Shaping a nanobody against a MOSC domain-containing protein

A phenylalanine projects from a loop of the target, a MOSC domain-containing protein from Wenzhouxiangella sp., beside strands that carry aromatic and charged side chains. The binder designed against this site was a nanobody of 121 residues.

Target sequence: MLKYVSLLETRAGGGSRQTGARLKDDGTILIEGHDLGPGVDVFLGAGMTEYEWALSIKPPGVRALKMALACDDDVLAALGQRFSGDASADLQPFLDSNDVPYEFWSRLGE

Starting nanobody: QVQLVESGGGSVQAGGSLRLSCAASGVILNLVLMGWFRQAPGKQREFVAAISIHEGNTYYADSVKGRFTITRDNAKNTMYLQMDSLKPEDTAVYYCNALVGYVGLPFEHYWGQGTQVTVSS

A model of the two together, with the target as the first chain:
């Protein structure tokens, strides 16, 4: 059973975006990412250069996610198969439309 | 999508105070940062202040440090800018901005329509 899957990694001249999913020991799935470059430049006077963020799905939500995916086994493999590359943008709408509970947080890096 | 509504602008004499408000509504779950920008006639829009949503850290342009204070009421999804010791140089249209995160897409800025602040000598 996978403990990590990469969903998106892109590079552009002015920045990069990285998104992955991780299965924690307590059964929580973290969908987390790192956004560098042009998205932060609006706040140049504030000294901000990057954002770190995570979307957390606790075990009850993981059970709901497995049902929505029709997955009874390797949930990270299923996520990687369905929500990689450009399709990674469909992941959060999929959670919403299937009533999979999650929490979102973010942090500014330097 | 996020909608931002500014209020609290007006006219005041130099040395006076104003308090701006920005109420956010819509899809606000992934709100990352809110801030204020201003644009004086004939000038480029410039950063004034910002507050991070989850950490509560505050950021200020050098020109307003010590005079302006940004705060946020999480329960109302409303951000405030207290502007004290106002100077004629602070005259501008003040815009609220919100940064929203998306899984798998670039983060996106949303702008309010602006509120006029006029500081006379």
């Amino acid at each position: 059973m996978l403990k990590y899957v990469s969903l998106l990694e892109t590079r552009a001249g002015g920045g990069s975006r990285q998104t992955g999913a991780r299965l924690k020991d307590d059964g929580t799935i973290l969908i987390e990412g790192h956004d560098l470059g042009p998205g932060v430049d609006v706040f140049l006077g504030a000294g901000m250069t990057e954002y770190e963020w995570a979307l957390s799905i606790k075990p009850p939500g993981v059970r709901a996610l497995k049902m929505a995916l029709a997955c009874d086994d390797d949930v990270l493999a299923a996520l990687g198969q369905r929500f990689s590359g450009d399709a990674s943008a469909d992941l959060q709408p999929f959670l919403d439309s299937n009533d999979v509970p999650y929490e979102f947080w973010s942090r500014l890096g330097e | 999508q996020v909608q931002l509504v500014e209020s609290g602008g007006g006219s005041v004499q130099a040395g006076g105070s104003l308090r701006l408000s920005c109420a956010a509504s819509g899809v606000i779950l992934n709100l990352v940062l809110m801030g204020w920008f201003r644009q004086a006639p004939g000038k480029q829009r410039e950063f004034v202040a910002a507050i991070s949503i989850h950490e509560g850290n505050t950021y200020y342009a050098d020109s307003v440090k010590g005079r302006f204070t940004i705060t946020r009421d999480n329960a109302k999804n409303t951000m405030y800018l207290q502007m004290d010791s106002l100077k004629p140089e602070d005259t501008a249209v003040y815009y609220c901005n919100a940064l929203v995160g998306y899984v798998g897409l670039p983060f996106e800025h949303y702008w309010g329509q602006g509120t006029q602040v006029t500081v006379s000598s």

Every structure and binding verdict here came from computation, with nothing measured experimentally. Residues are numbered sequentially along each chain, without an antibody numbering scheme. Each candidate was built on and compared with the reference, the best design up to that point.

The first candidate combined Leu33→Phe in CDR1 with Leu99→Asn in CDR3. Leu33 had rested against the target's Phe43 and Leu108, while Leu99 only grazed its Gly39. The pair was predicted to impair binding severely. No reliable pose emerged, so the added bulk could not be distinguished from the added polarity as a cause.

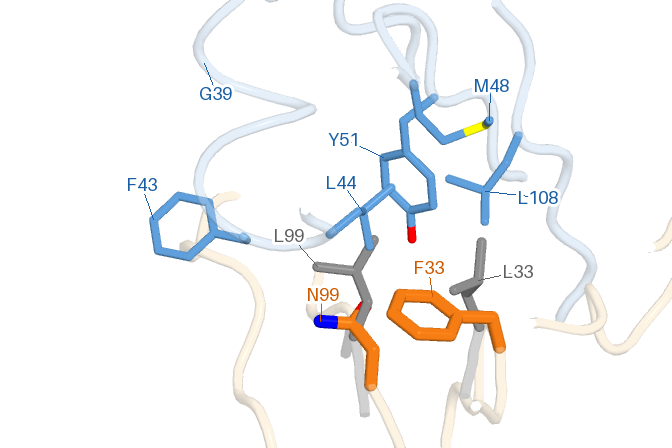
Leu33→Phe and Leu99→Asn near target Gly39, Phe43 and Leu108, with old side chains gray, new ones orange and target residues blue. In every panel, a dashed line is a polar contact in that particular model; a bond that most other predictions lack is treated as absent in the text.

Asn30→Ile in CDR1 came with Tyr59→Leu in CDR2. Asn30 had hydrogen-bonded to target Gln92 and touched Phe104, and Tyr59 had lain against target Leu108. This candidate scored below the reference. Both new side chains still packed, but isoleucine could not supply the bond to Gln92, and the nanobody's His54 lost its hydrogen bonds too. Extra hydrophobic contact apparently did not repay those losses.

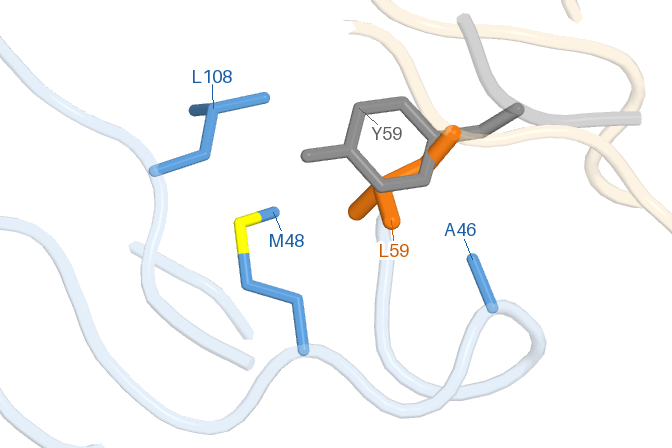
Tyr59→Leu beside target Met48 and Leu108.

Ser52→Arg replaced a CDR2 residue that only brushed target Leu108. By the model, the result was far less likely to bind. It had no dependable pose; a long, charged side chain may simply not fit there, close to the target's own Arg107.

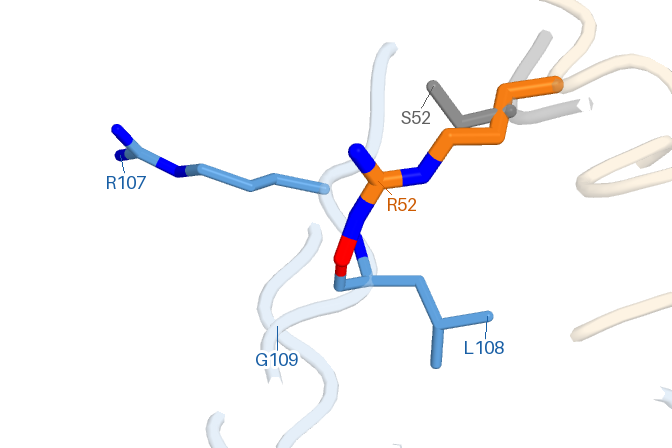
Ser52→Arg near target Arg107, Leu108 and Gly109.

Leu105→Thr altered a CDR3 residue lying against Ala89 in a target helix. The substitution was predicted to diminish binding. Threonine kept that contact and added a backbone hydrogen bond to target Arg17, but probably covered the nonpolar alanine less well.

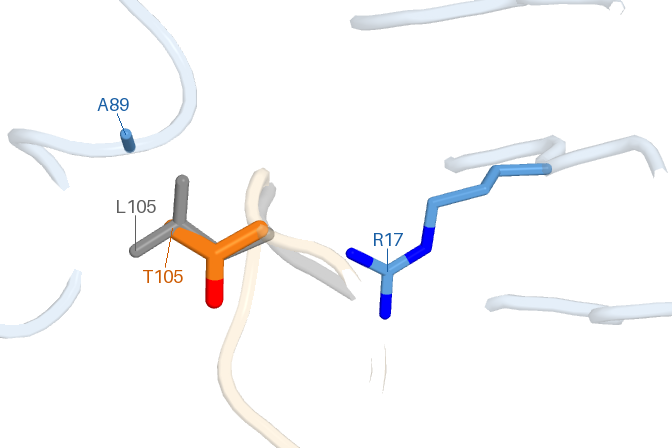
Leu105→Thr with target Arg17 and Ala89.

Also in CDR3, Val103→Tyr was paired with Phe107→Ser. Val103 had touched target Trp53 and Gln92, and Phe107 had met target Tyr51 and Trp53. A much weaker binder was expected, and the model could not place it with confidence. Crowding at 103 or lost packing at 107 could each have been responsible.

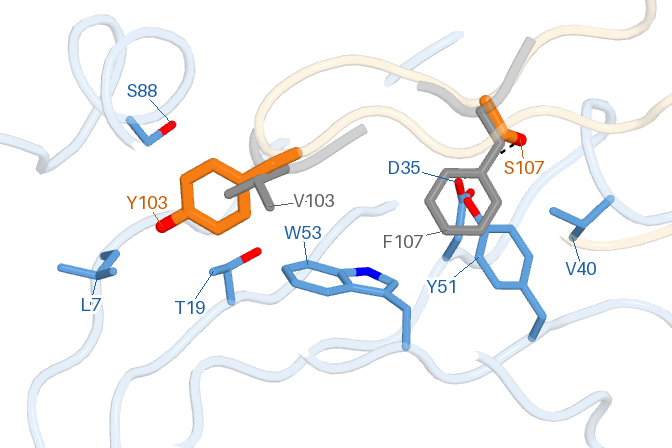
Val103→Tyr and Phe107→Ser around target Tyr51, Trp53 and Ser88.

Leu33→Ile moved the branch point of the side chain touching target Phe43 and Leu108. The candidate scored about level with the reference, which was retained. Isoleucine kept both contacts and reached target Met48, suggesting that either isomer could serve in this setting.

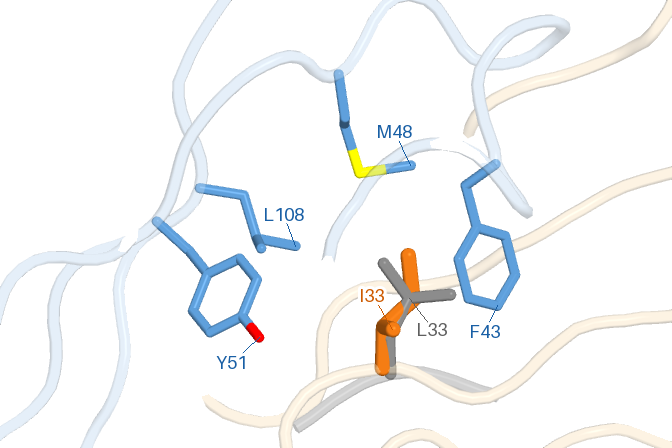
Leu33→Ile among target Phe43, Met48 and Leu108.

Gly101→Lys added a side chain at a CDR3 position with no steady contact. It was predicted to boost binding, and the candidate became the reference. Lysine lay against target Trp53 and Phe104 and formed a salt bridge with Asp35. Its hydrocarbon stem suited the aromatic rings and its charged tip suited the acid, which evidently outweighed any repulsion from the target's nearby Arg17.

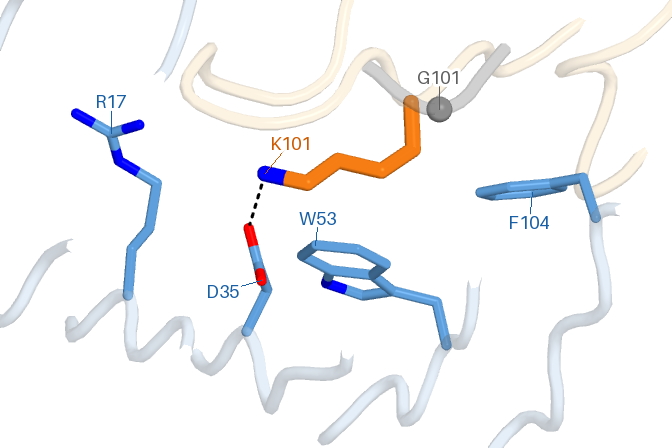
Gly101→Lys among target Arg17, Asp35, Trp53 and Phe104.

Val32→Ile in CDR1 accompanied Val103→Ala. Val32 had packed against target Tyr51 and Ser106, with a backbone hydrogen bond to Tyr51; Val103 had touched Trp53 and Gln92, with a backbone bond to the latter. Together they scored far below the reference. Ile32 reached Phe104 but lost its bond, Ala103 no longer packed against Gln92, and Lys101 lost contact with Phe104. Even small changes in size seemed to unsettle this cluster.

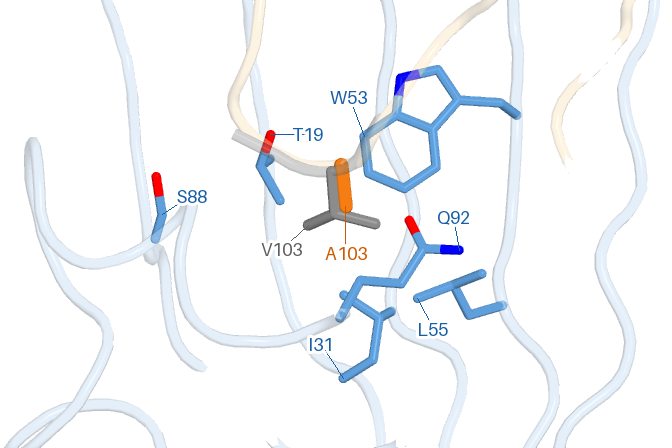
Val103→Ala near target Ile31, Trp53 and Gln92.

Leu99→Arg and Phe107→Val were made together in CDR3. In the reference, Leu99 touched target Phe43, while Phe107 covered Asp35, Val40 and Tyr51. The model expected a stronger binder, and both substitutions were carried forward. Arg99 formed a salt bridge with target Asp41 and a hydrogen bond to Tyr51, while Val107 kept only the Tyr51 contact. The new polar links plausibly helped, though neither substitution was tested alone.

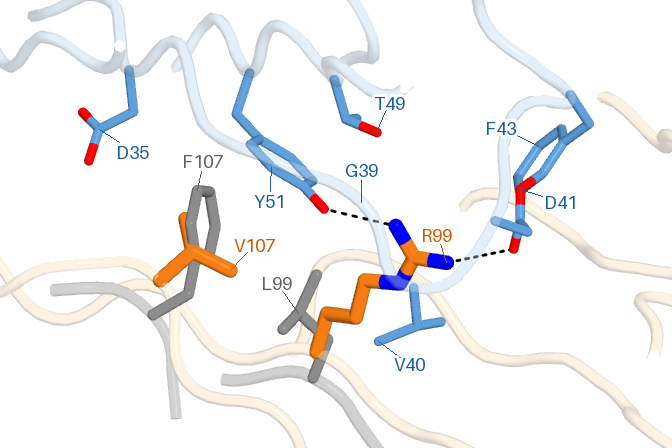
Leu99→Arg and Phe107→Val near target Asp35, Asp41, Phe43 and Tyr51.

Glu55→Gly in CDR2 was combined with Val107→Thr. Glu55 had leaned on target Arg107, and the nanobody's Val107 on Tyr51. The predicted effect was to impair binding greatly. Gly55 made no lasting contact, and although Thr107 hydrogen-bonded to Tyr51, Arg99 lost both its own bond to that tyrosine and its salt bridge. Threonine may have competed with arginine, while glycine may have loosened CDR2.

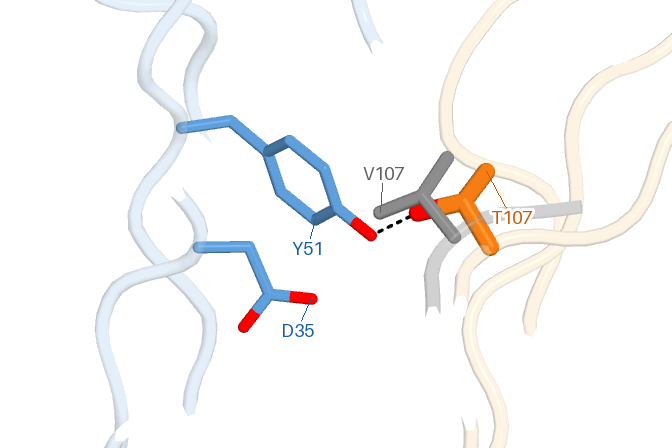
Val107→Thr beside target Asp35 and Tyr51.

Leu29→Gln in CDR1 came with His109→Asp in CDR3. Leu29 had packed against target Tyr102 and Phe104, and His109 against Val40. This candidate scored above the reference and replaced it. Gln29 hydrogen-bonded to Tyr102, whereas Asp109 had no steady partner. The nanobody's Leu33, Phe37 and Arg45 gained contacts with target Val40, Val42 and Phe43, respectively, while Arg99 lost its salt bridge. The benefit could have come from the new bond or from repacking around that loop.

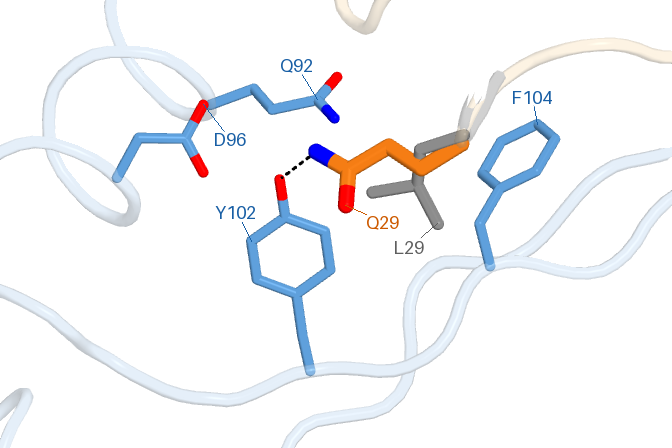
Leu29→Gln near target Gln92, Tyr102 and Phe104.

Leu33→Ile was then paired with Val103→Thr. Leu33 now touched target Val40 and Leu108, and Val103 still sat against Trp53 and Gln92. The candidate was much less likely to bind, by the model. Thr103 exchanged packing on Gln92 for an extra hydrogen bond, Ile33 traded Val40 for Phe43, and several framework contacts disappeared. The earlier tolerance of isoleucine cast suspicion on threonine, but the surroundings of position 33 had since changed.

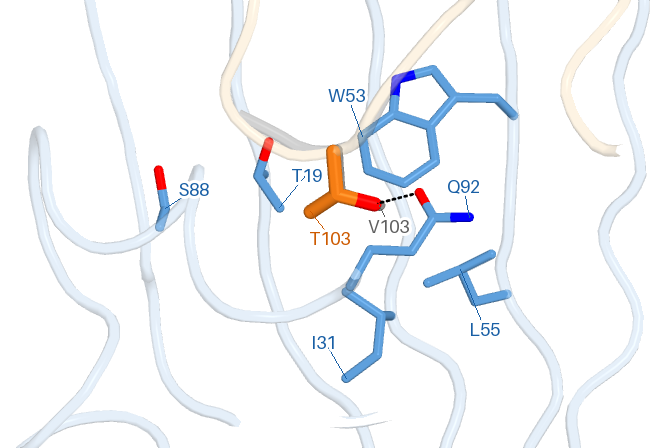
Val103→Thr near target Ile31, Trp53 and Gln92.

His54→Met changed a CDR2 residue that packed along target Phe104, Trp105 and Ser106, hydrogen-bonding to the backbones of Phe104 and Ser106 and to the serine side chain. It was predicted to diminish binding sharply. Methionine retained only the Trp105 contact. Histidine's ring nitrogens can donate and accept hydrogen bonds along a strand edge, and methionine probably left those partners unsatisfied.

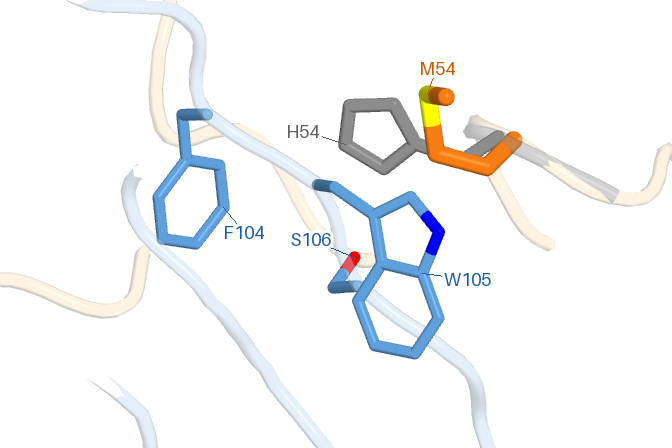
His54→Met against target Phe104, Trp105 and Ser106.

Gly104→Ala and Leu105→Tyr altered neighbours in CDR3. The glycine backbone had hydrogen-bonded to target Arg17, and the leucine had covered Ala89. This candidate was expected to be a far weaker binder. Ala104 touched target Thr19 and Ser88 but lacked the Arg17 bond, and Tyr105 hardly engaged anything. The loop may have needed glycine's backbone freedom, leucine's fit, or both.

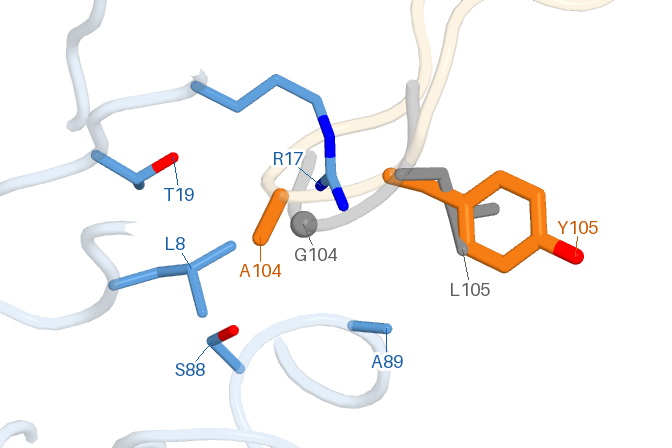
Gly104→Ala and Leu105→Tyr near target Arg17, Thr19, Ser88 and Ala89.

Val32→Leu was joined by Val107→Glu. Val32 had contacted target Tyr51, Phe104 and Ser106, and Val107 had contacted Pro38 and Tyr51. The pair scored far below the reference. Leu32 lost Ser106, while Glu107 lost Pro38 and brought a negative charge close to target Asp35. Repulsion was a plausible contributor, alongside a poorer fit at 32.

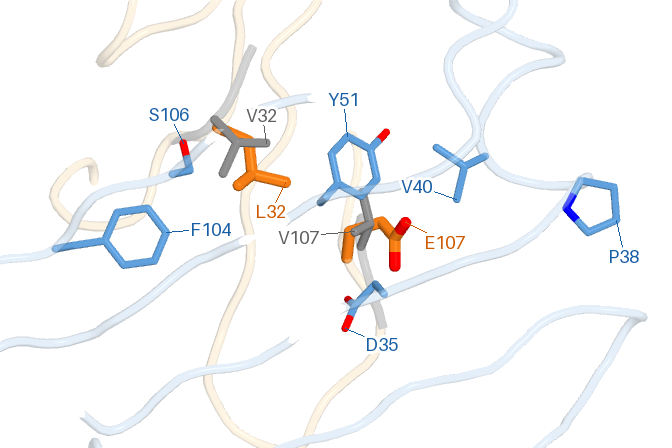
Val32→Leu and Val107→Glu near target Asp35, Pro38, Tyr51 and Ser106.

Lys101→His and Pro106→Arg both fell in CDR3. Lys101 had bridged to target Asp35 while lying on Trp53 and Phe104, and Pro106 had packed against Arg17. These substitutions were predicted to impair binding heavily. The pose shifted: His101 kept the aromatic contacts and bonded to Tyr51 but made no salt bridge, and Arg106 merely skimmed Phe43. Losing the charge pair and proline's rigidity may both have mattered.

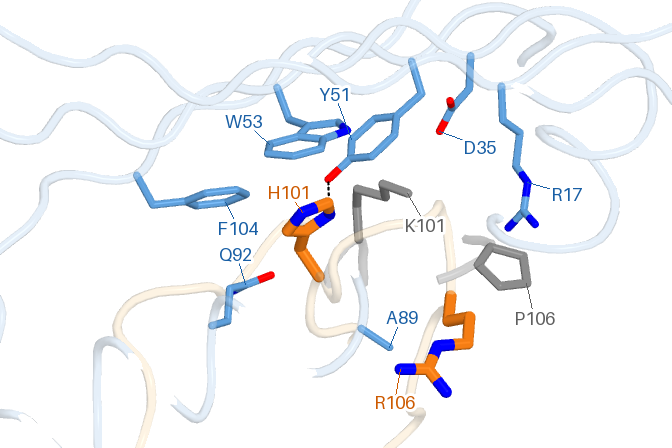
Lys101→His and Pro106→Arg near target Arg17, Asp35, Tyr51 and Trp53.

The best design overall carried Leu29→Gln, Leu99→Arg, Gly101→Lys, Phe107→Val and His109→Asp. It scored far above the starting nanobody, with a confidently predicted interface.

Final nanobody: QVQLVESGGGSVQAGGSLRLSCAASGVIQNLVLMGWFRQAPGKQREFVAAISIHEGNTYYADSVKGRFTITRDNAKNTMYLQMDSLKPEDTAVYYCNARVKYVGLPVEDYWGQGTQVTVSS

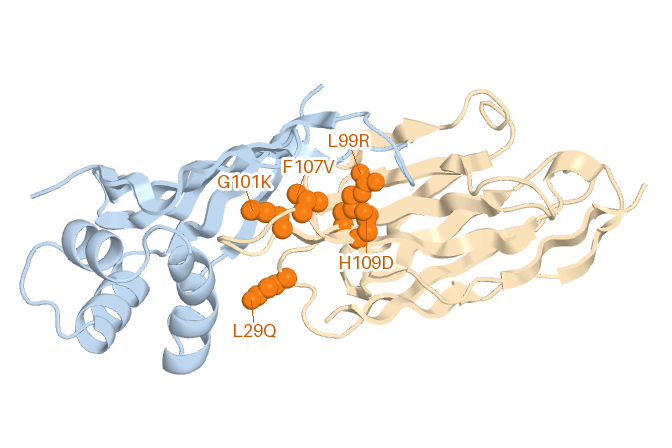
The whole final complex, with the target pale blue, the nanobody pale orange and side chains that differ from the start as orange spheres.

The predictions favored two long, basic side chains in CDR3. Lys101, the only gain traced to a single substitution, crossed target Trp53 and Phe104 to reach Asp35. Arg99 ended up hydrogen-bonded to target Tyr51 and the backbones of Pro38, Gly39 and Val42. Elsewhere, they favored polar partners: His54 along the target strand from Phe104 to Ser106, Asn30 at Gln92, and Gln29 at Tyr102.

Around these bonds, the model preferred compact nonpolar packing, with valines at nanobody positions 32, 103 and 107, Leu105 over target Ala89, and Gly104 and Pro106 beside Arg17. Framework residues Phe37, Arg45, Phe47 and Trp111 gathered around the target loop bearing Phe43. The predictions argued against arginine at 52, methionine at 54 and threonine at 105. Less certainly, since the evidence came from paired substitutions, they discouraged resizing the valines at 32 and 103 or placing a polar side chain at 107, including an acid facing target Asp35.